# Fitting a nanobody to a methionine-rich surface

How does a protein grip a surface where flexible, oily methionines lie among charged lysine, arginine and glutamate side chains? Covering the methionines sheds water favourably, but burying a charge without a partner is costly. That is the problem posed by this largely helical site on a DUF1858 domain-containing protein from Lactobacillales.

Target sequence: MIQLDINAKLYDLATEHPEIIDLMDDLGFHEIKMPGMLQTAGRMATIPMGAKMKHIDWDKIVIAFAEAGFEFSNQKVEE

Starting nanobody: EVQLLESGGGLVQAGDSLRLSCAASGRTSSIALMGWFRQAPGKEREFVAAIEVSSGNTYYADSVKGRFTISRDNAKNTVYLQMNSLKPEDTAIYYCAAVSVYRDDYDGSPKLGLYWGQGTQVTVSS

The predicted pose of the binder on its target:
């Protein structure tokens, strides 16, 4: 399981793991594919914040990410 | 629809301060995030700072932490970027950005809108 920092900005996570873009889109975050949205909102927001704005159940996100091999943690990812 | 108007740019010397303003108009009650980006010639646009409207929480790029402060005047729907200890590498066009949340007319789901100002030039000479 790949560990994702739950506090990381969406832009940083998607840059390191581009497959997150389609995963978020499939969950209802269609704006992730809008021109400029990832580079703007994605640099300001975490995945939990995006879930709040889009009213998407956190449990659905956790399940979908786990099926793709990702797990959220509050441990900072080393660069 | 949201409209953003930047002001406060100019030519200054290294070590000086500038304060940028971004006034929002239109559907301002839908704005969830406001922030600043910058683009130097030949470089990609980069994030500078952002503020979440509901919480007041602020976020900064590492390159500006401790030197720049973002703030918001809720009554005027205006965001400010106080830029202190300016360096020549801060030279760029500074863009205000806003993210709004609104309901889709077709299915009622929450949608995000992205809005940009036209930019204001900041030039820092050594």
């Amino acid at each position: 399981m790949i560990q994702l920092d739950i506090n990381a900005k969406l832009y940083d996570l998607a840059t390191e793991h581009p497959e997150i873009i389609d995963l978020m889109d499939d969950l209802g975050f269609h704006e992730i594919k809008m021109p400029g949205m990832l580079q703007t909102a994605g640099r300001m927001a975490t995945i939990p914040m995006g879930a709040k704005m889009k009213h998407i159940d956190w449990d659905k996100i956790v399940i979908a990410f786990a099926e793709a091999g990702f797990e959220f943690s509050n441990q900072k990812v080393e660069e | 629809e949201v409209q953003l108007l930047e002001s406060g740019g100019g030519l200054v010397q290294a070590g000086d301060s500038l304060r940028l303003s971004c006034a929002a108009s239109g559907r301002t009650s839908s704005i969830a995030l406001m922030g600043w980006f910058r683009q130097a010639p030949g470089k990609e646009r980069e994030f500078v700072a952002a503020i979440e409207v509901s919480s007041g929480n602020t976020y900064y790029a590492d390159s500006v932490k401790g030197r720049f402060t973002i703030s918001r005047d809720n009554a005027k729907n205006t965001v400010y970027l106080q830029m202190n200890s300016l360096k020549p590498e801060d030279t760029a066009i500074y863009y205000c950005a806003a993210v709004s949340v609104y309901r889709d007319d077709y299915d009622g789901s929450p949608k995000l809108g992205l809005y940009w100002g036209q930019g204001t030039q900041v030039t820092v000479s050594s």

Residues are numbered sequentially along each chain, not by an antibody scheme, and every edit is on the binder. All structures and outcomes here are computed, and none is confirmed by experiment.

## The three binding loops

Where does a candidate with L33V in CDR1, Y59E in CDR2 and L112N in CDR3 land relative to the starting design?

Prediction: Far below it, so the start remains the running best. Before the edits, L33 rests on target M44 and Y59 on target K9, while L112 lies against target E31, M53 and K54 and makes a backbone hydrogen bond to E31. The candidate has no reliable modelled placement. Lost hydrophobic surface is a plausible cause, but no single edit can be blamed.

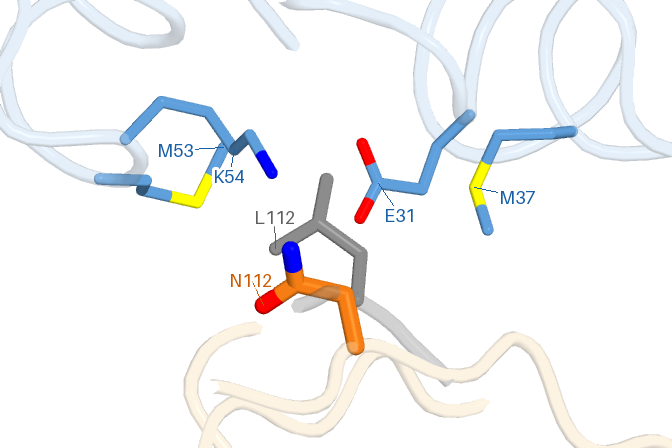
L112N is overlaid on the earlier pose near target E31, M37, M53 and K54, with the old side chain gray, the new one orange and target residues blue. In every panel, a dashed line is a polar contact in that particular model; only those that persist from model to model count as bonds in the text.

Is the combination of E52D and N57S in CDR2 with P110L in CDR3 an upgrade or a downgrade?

Prediction: An upgrade, and all three edits carry forward. Binder D52 keeps the contact with target M49, and position 57 has no steady partner before or after. Like the proline, L110 meets target K54 and H55, with a backbone hydrogen bond to K54. A new hydrogen bond joins binder S54 to target K52 and may explain some of the gain, though which edit brings it about is unclear.

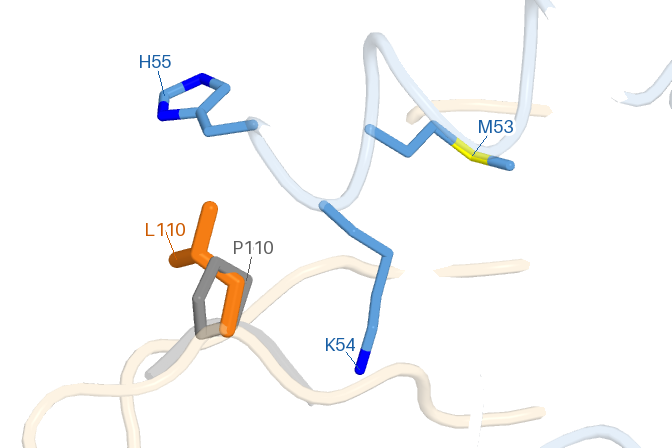
P110L is shown with target M53, K54 and H55.

Is a candidate with two new tyrosines, L33Y and L110Y, a poorer binder than the running best?

Prediction: Yes, much poorer. In the running best, L33 nestles among target M44, M49 and M53, and L110 lies along target K54 and H55. No convincing complex emerges with the tyrosines. A bulky ring tipped with a hydroxyl may fit badly at either position.

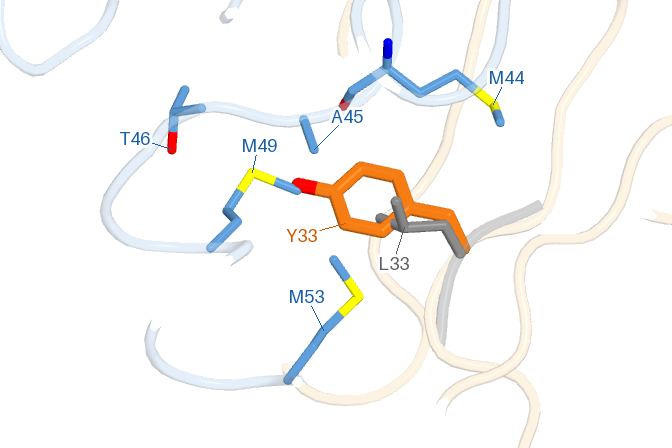
L33Y is superimposed on the earlier pose beside target M44, M49 and M53.

Does L33V, paired with K111W in CDR3, raise binding?

Prediction: It doesn't; it lowers it sharply. Binder K111 only grazes target E31 and K54, whereas L33 sits among the methionines. Valine branches close to the backbone and may suit that spot poorly, but the large tryptophan could also disturb CDR3. Without a dependable structure, both readings stay open.

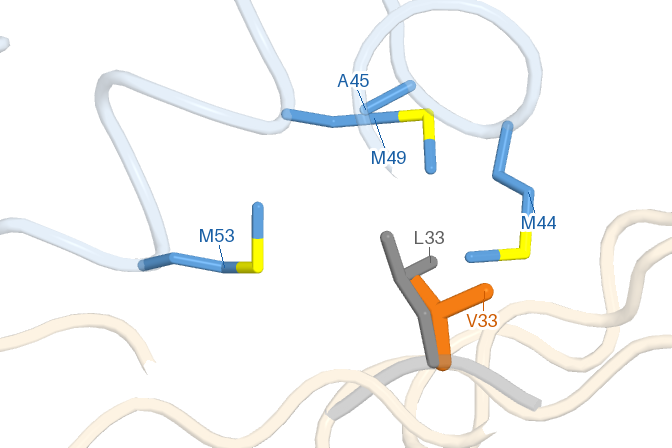
L33V is laid onto the earlier pose with target M44, A45, M49 and M53.

Would you call S55N in CDR2, together with L112F, a favourable change?

Prediction: No, unfavourable, and the running best stands. F112 keeps the leucine's contacts and backbone hydrogen bond, and also reaches target G50. Meanwhile, binder position 55 loses its faint touch on target K52, binder S54 loses its hydrogen bond to that lysine, and binder D52 leaves target M49. The losses in CDR2 seem to outweigh anything the ring adds.

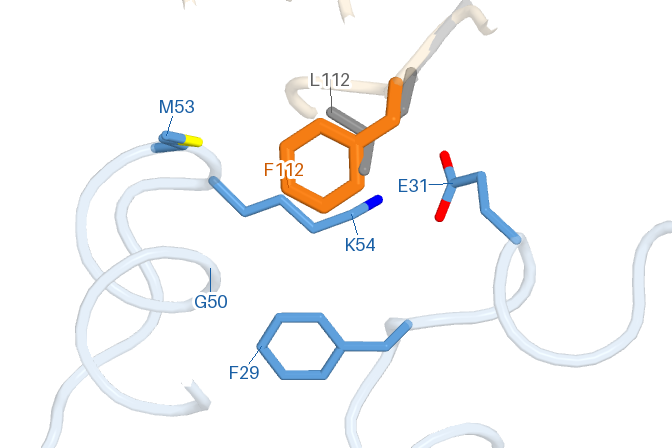
L112F appears among target F29, E31, G50, M53 and K54.

## Around target T40 and M53

Where does A50I in CDR2, combined with L110F, land relative to the running best?

Prediction: Above it, and both edits are kept. The binder shifts on the target. I50 touches target T40 where alanine touched M44. F110 leans on target M53, and their backbones form a hydrogen bond, while the bond to target K54 persists.

Binder L33 trades target M49 and M53 for T40 and A41, binder A32 leaves M53, and the binder's framework residue F37 gains target G36. The larger hydrophobic side chains appear to favour a different seating, for which neither can take sole credit.

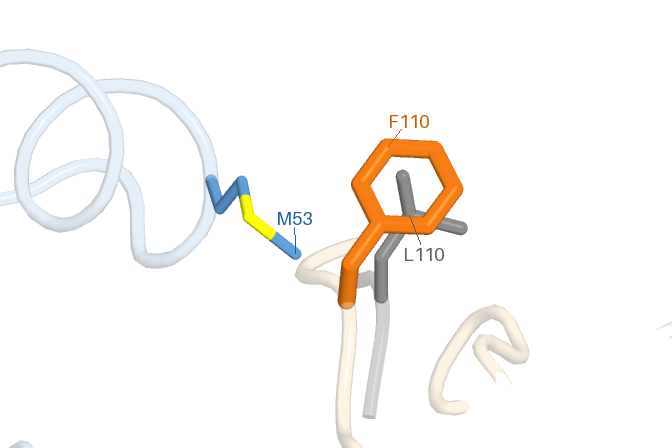
L110F is shown beside target M53, with the old binder laid onto the new pose.

Are L33K and the CDR3 edit L114E an upgrade or a downgrade?

Prediction: A large downgrade. L33 covers target T40, A41 and M44, and L114 covers target G36 and M37. None of these partners is charged, so the lysine and glutamate would probably give up water with little in return. The candidate cannot be placed with confidence.

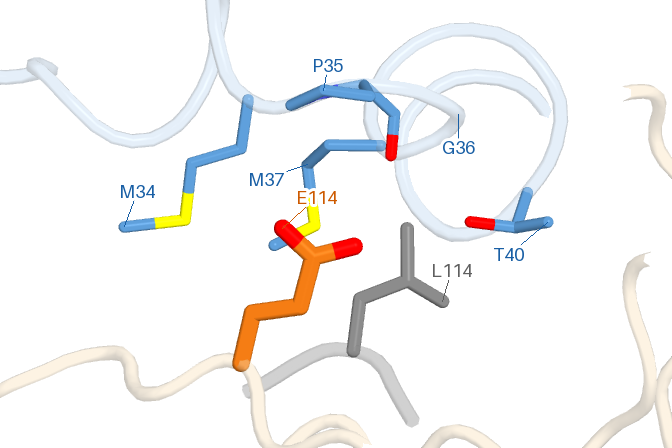
L114E is drawn with target M34, P35, G36, M37 and T40.

Do D107G, F110K and L112Y, all in CDR3, make a poorer binder?

Prediction: Yes, by a wide margin. D107 merely brushes target H55, but F110 and L112 both press on target M53, and L112 also meets target E31 and M37. A charge and a bulky phenol could spoil this hydrophobic cluster, and glycine could loosen the loop. No trustworthy pose is available to check either idea.

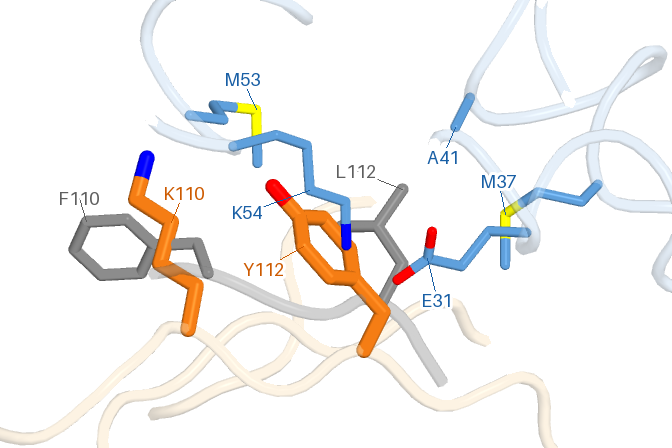
L112Y and F110K are overlaid on the earlier pose near target E31, M37, M53 and K54.

Can you say whether L33A with F110L raises binding?

Prediction: It doesn't; binding is about flat, and the running best keeps L33 and F110. A33 retains target M44 but gives up T40 and A41, and binder V99 loses target M37. L110 reproduces the phenylalanine's contact with target M53 and its backbone hydrogen bonds. In this seating, neither the full leucine at 33 nor an aromatic ring at 110 appears essential.

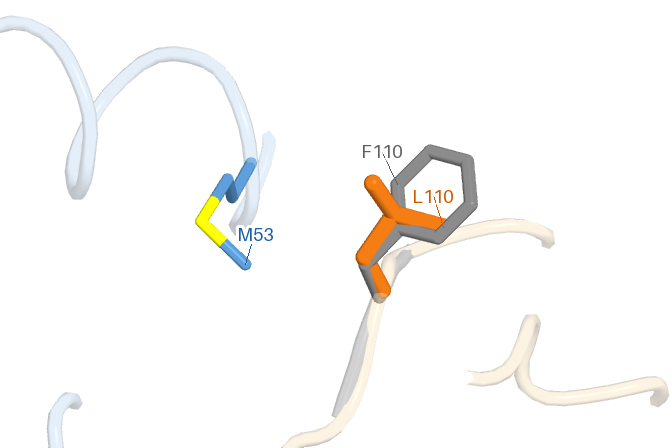
F110L is shown next to target M53.

## CDR3 and the target surface from M37 to H55

Is the set D107N, L112G and L114T favourable for binding?

Prediction: No, strongly unfavourable. Both leucines lie against target M37. Glycine removes one side chain entirely, and threonine makes the other shorter and more polar. Uncovering the methionine seems a likelier cause than altering D107's glancing contact with target H55, although the candidate's position is too uncertain to tell.

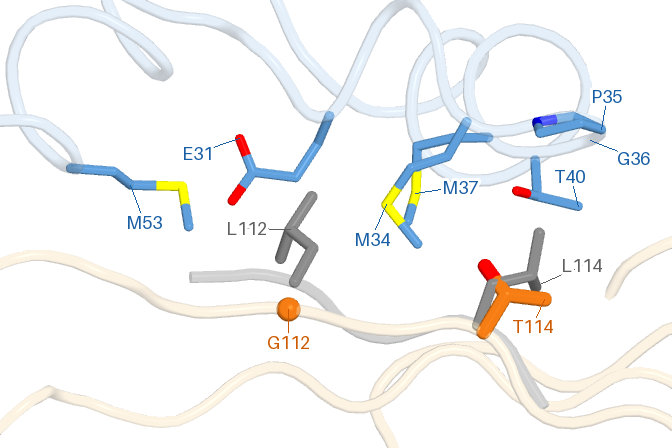
L112G and L114T are set on the earlier pose, facing target E31, G36, M37, T40 and M53.

Where does a candidate with S109D and L114W land against the running best?

Prediction: Far below it. S109 touches target K54, so an aspartate there might seem attractive, yet no well-defined complex results. Tryptophan may be too large for the place L114 occupies against target G36 and M37. The aspartate's own effect remains unknown.

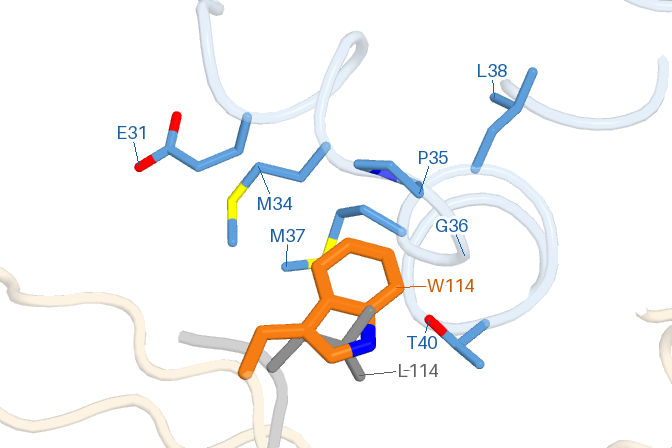
L114W is superimposed on the earlier pose near target M34, G36, M37 and T40.

Is G108K with L112V an upgrade or a downgrade?

Prediction: A steep downgrade. Valine is hydrophobic but shorter than leucine, and may fail to span target E31, M37 and M53. G108 hardly meets target H55, but replacing it restricts the backbone and adds positive charge near a lysine-bearing stretch of the target. Either could explain why no clear binding mode appears.

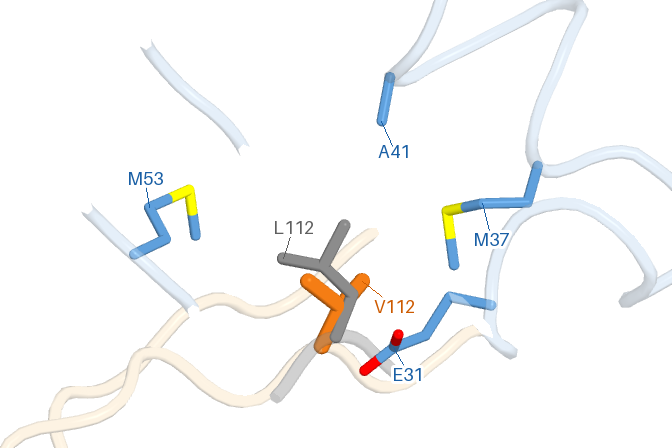
L112V is placed on the earlier pose with target E31, M37, A41 and M53.

## Around target R43 and M44, and across to CDR3

Is the candidate carrying Y59H, S109H and G113M a poorer binder?

Prediction: No, a roughly equivalent one, and its edits are not adopted. H59 lies against target R43 and M44 as the tyrosine does. Position 109 moves from target K54 to H55, and M113 skims target M34 and M37 as lightly as the glycine. Binder V99 loses target T40, while binder K111 moves away from the like charge of target K54, so small losses and gains may cancel.

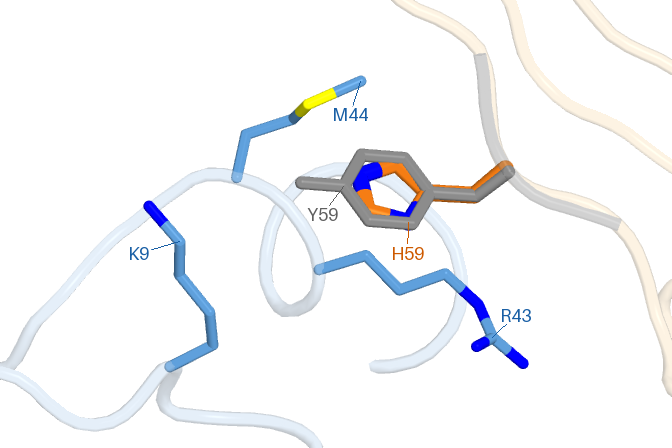
Y59H is drawn with target K9, R43 and M44.

Do S57Q in CDR2 and V99A and L114T in CDR3 raise binding?

Prediction: They don't; they lower it greatly. S57 has only a marginal contact with target M44, but V99 touches target M37 and T40, and L114 touches target G36 and M37. Trimming both side chains plausibly leaves M37 poorly covered, though the candidate yields no reliable structure to show it.

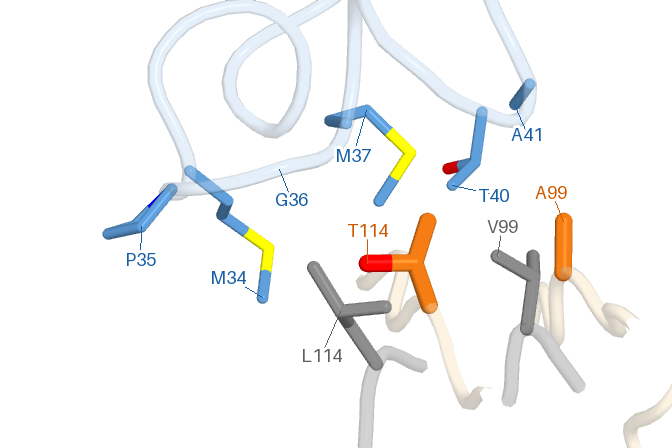
L114T and V99A appear with target G36, M37, T40 and A41.

Would you judge L33D with G108F to be favourable?

Prediction: No, markedly unfavourable. Aspartate brings a charge to where leucine meets target T40, A41 and M44, and phenylalanine replaces a flexible glycine near target H55. The binder finds no definite placement. Since alanine is tolerated at 33, the charge or the edit at 108 is a likelier cause than lost bulk alone.

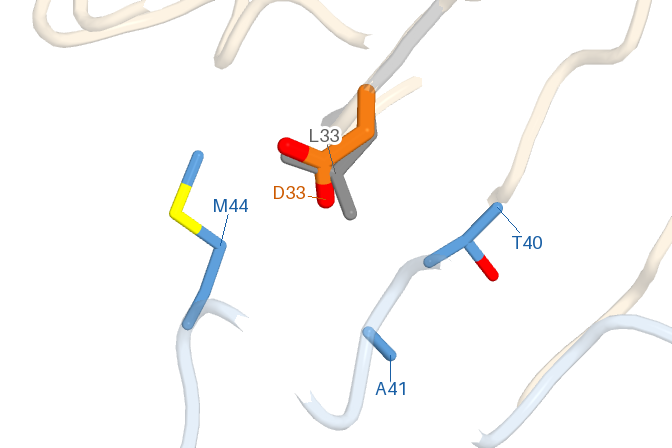
L33D is overlaid on the earlier pose beside target T40, A41 and M44.

Where do F110W and L112K leave a candidate relative to the running best?

Prediction: Far beneath it. Lysine might be expected to pair with target E31, but the leucine's hydrogen bond there is a backbone one, and its side chain also covers target M37 and M53. Lysine may serve that surface poorly, and tryptophan may crowd M53 where F110 fits. No credible pose separates these effects.

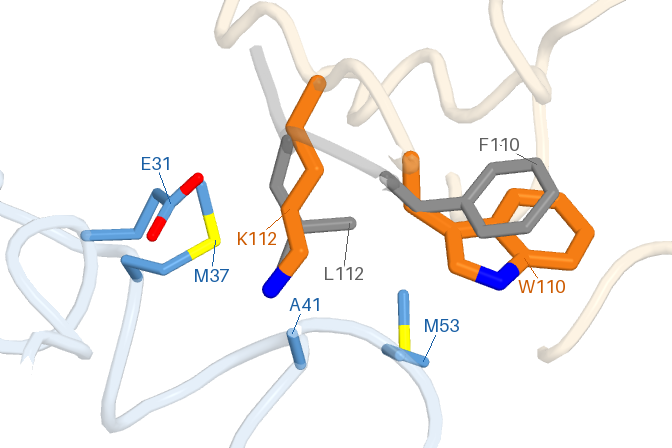
L112K and F110W are laid onto the earlier pose among target E31, M37, A41 and M53.

Is Y59Q with S109T an upgrade or a downgrade?

Prediction: An upgrade, and both edits carry forward. Q59 gives up the tyrosine's contact with target M44 but stays against R43 and hydrogen-bonds to its backbone, a role that suits a flexible amide. T109, larger than serine by a methyl group, touches target H55 as well as K54.

Elsewhere, binder V99 gains target A41 and L114 gains target T40, while binder L33, F37 and F47 lose target T40, G36 and Q39, respectively. The new hydrogen bond and the threonine's wider reach may both contribute.

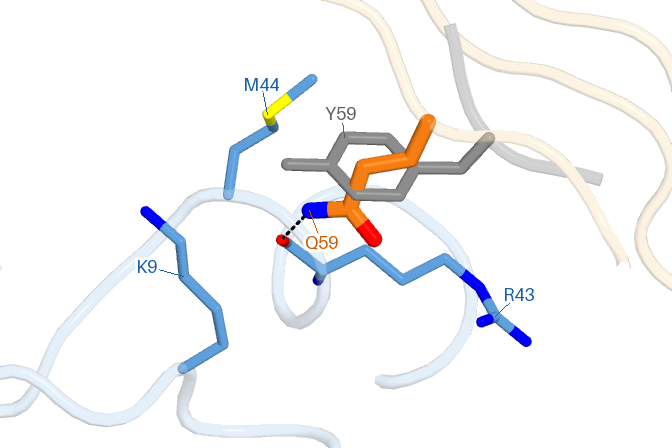
Y59Q is shown with target K9, R43 and M44.

## The interface as a whole

The overall best design carries A50I, E52D, N57S, Y59Q, S109T and P110F, the last by way of leucine. It is predicted to bind far better than the start, with moderate confidence in its modelled interface.

Final sequence: EVQLLESGGGLVQAGDSLRLSCAASGRTSSIALMGWFRQAPGKEREFVAIIDVSSGSTQYADSVKGRFTISRDNAKNTVYLQMNSLKPEDTAIYYCAAVSVYRDDYDGTFKLGLYWGQGTQVTVSS

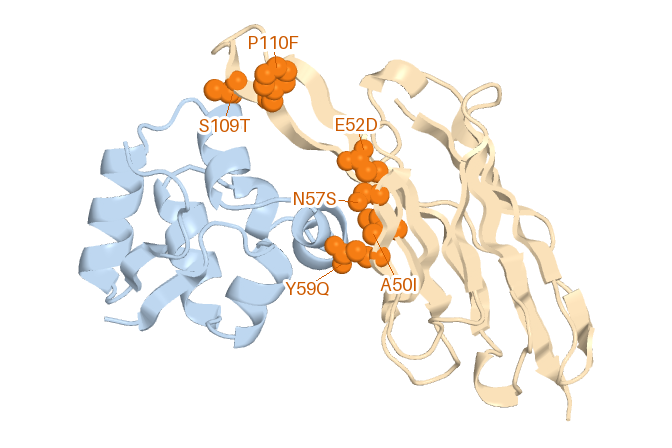
The whole final complex shows the target in pale blue and the binder in pale orange, with side chains that differ from the start as orange spheres.

What, then, does this target want? Every candidate combines edits, so preferences at single positions are inferences. The predictions favour a hydrophobic CDR3 face, with L112 on target E31, M37 and M53, L114 on target G36, M37 and T40, and V99 on target A41. Phenylalanine or leucine suits position 110, and backbone hydrogen bonds tie this loop to target E31, M53 and K54.

Beside that face, they favour leucine or alanine at 33 near target M44, isoleucine at 50 against target T40, and the framework's F37 and F47 along target Q39, T40 and R43. Neutral polar side chains suit the charged margins, with glutamine at 59 and threonine at 109 the best pair tried.

The predictions argue against charges at 33, 110, 112 or 114, and against tyrosine or tryptophan where tried at those positions. Above all, they favour leaving L112 and L114 in place: every candidate that replaces either is predicted to bind worse, whether the new side chain is smaller, larger or more polar.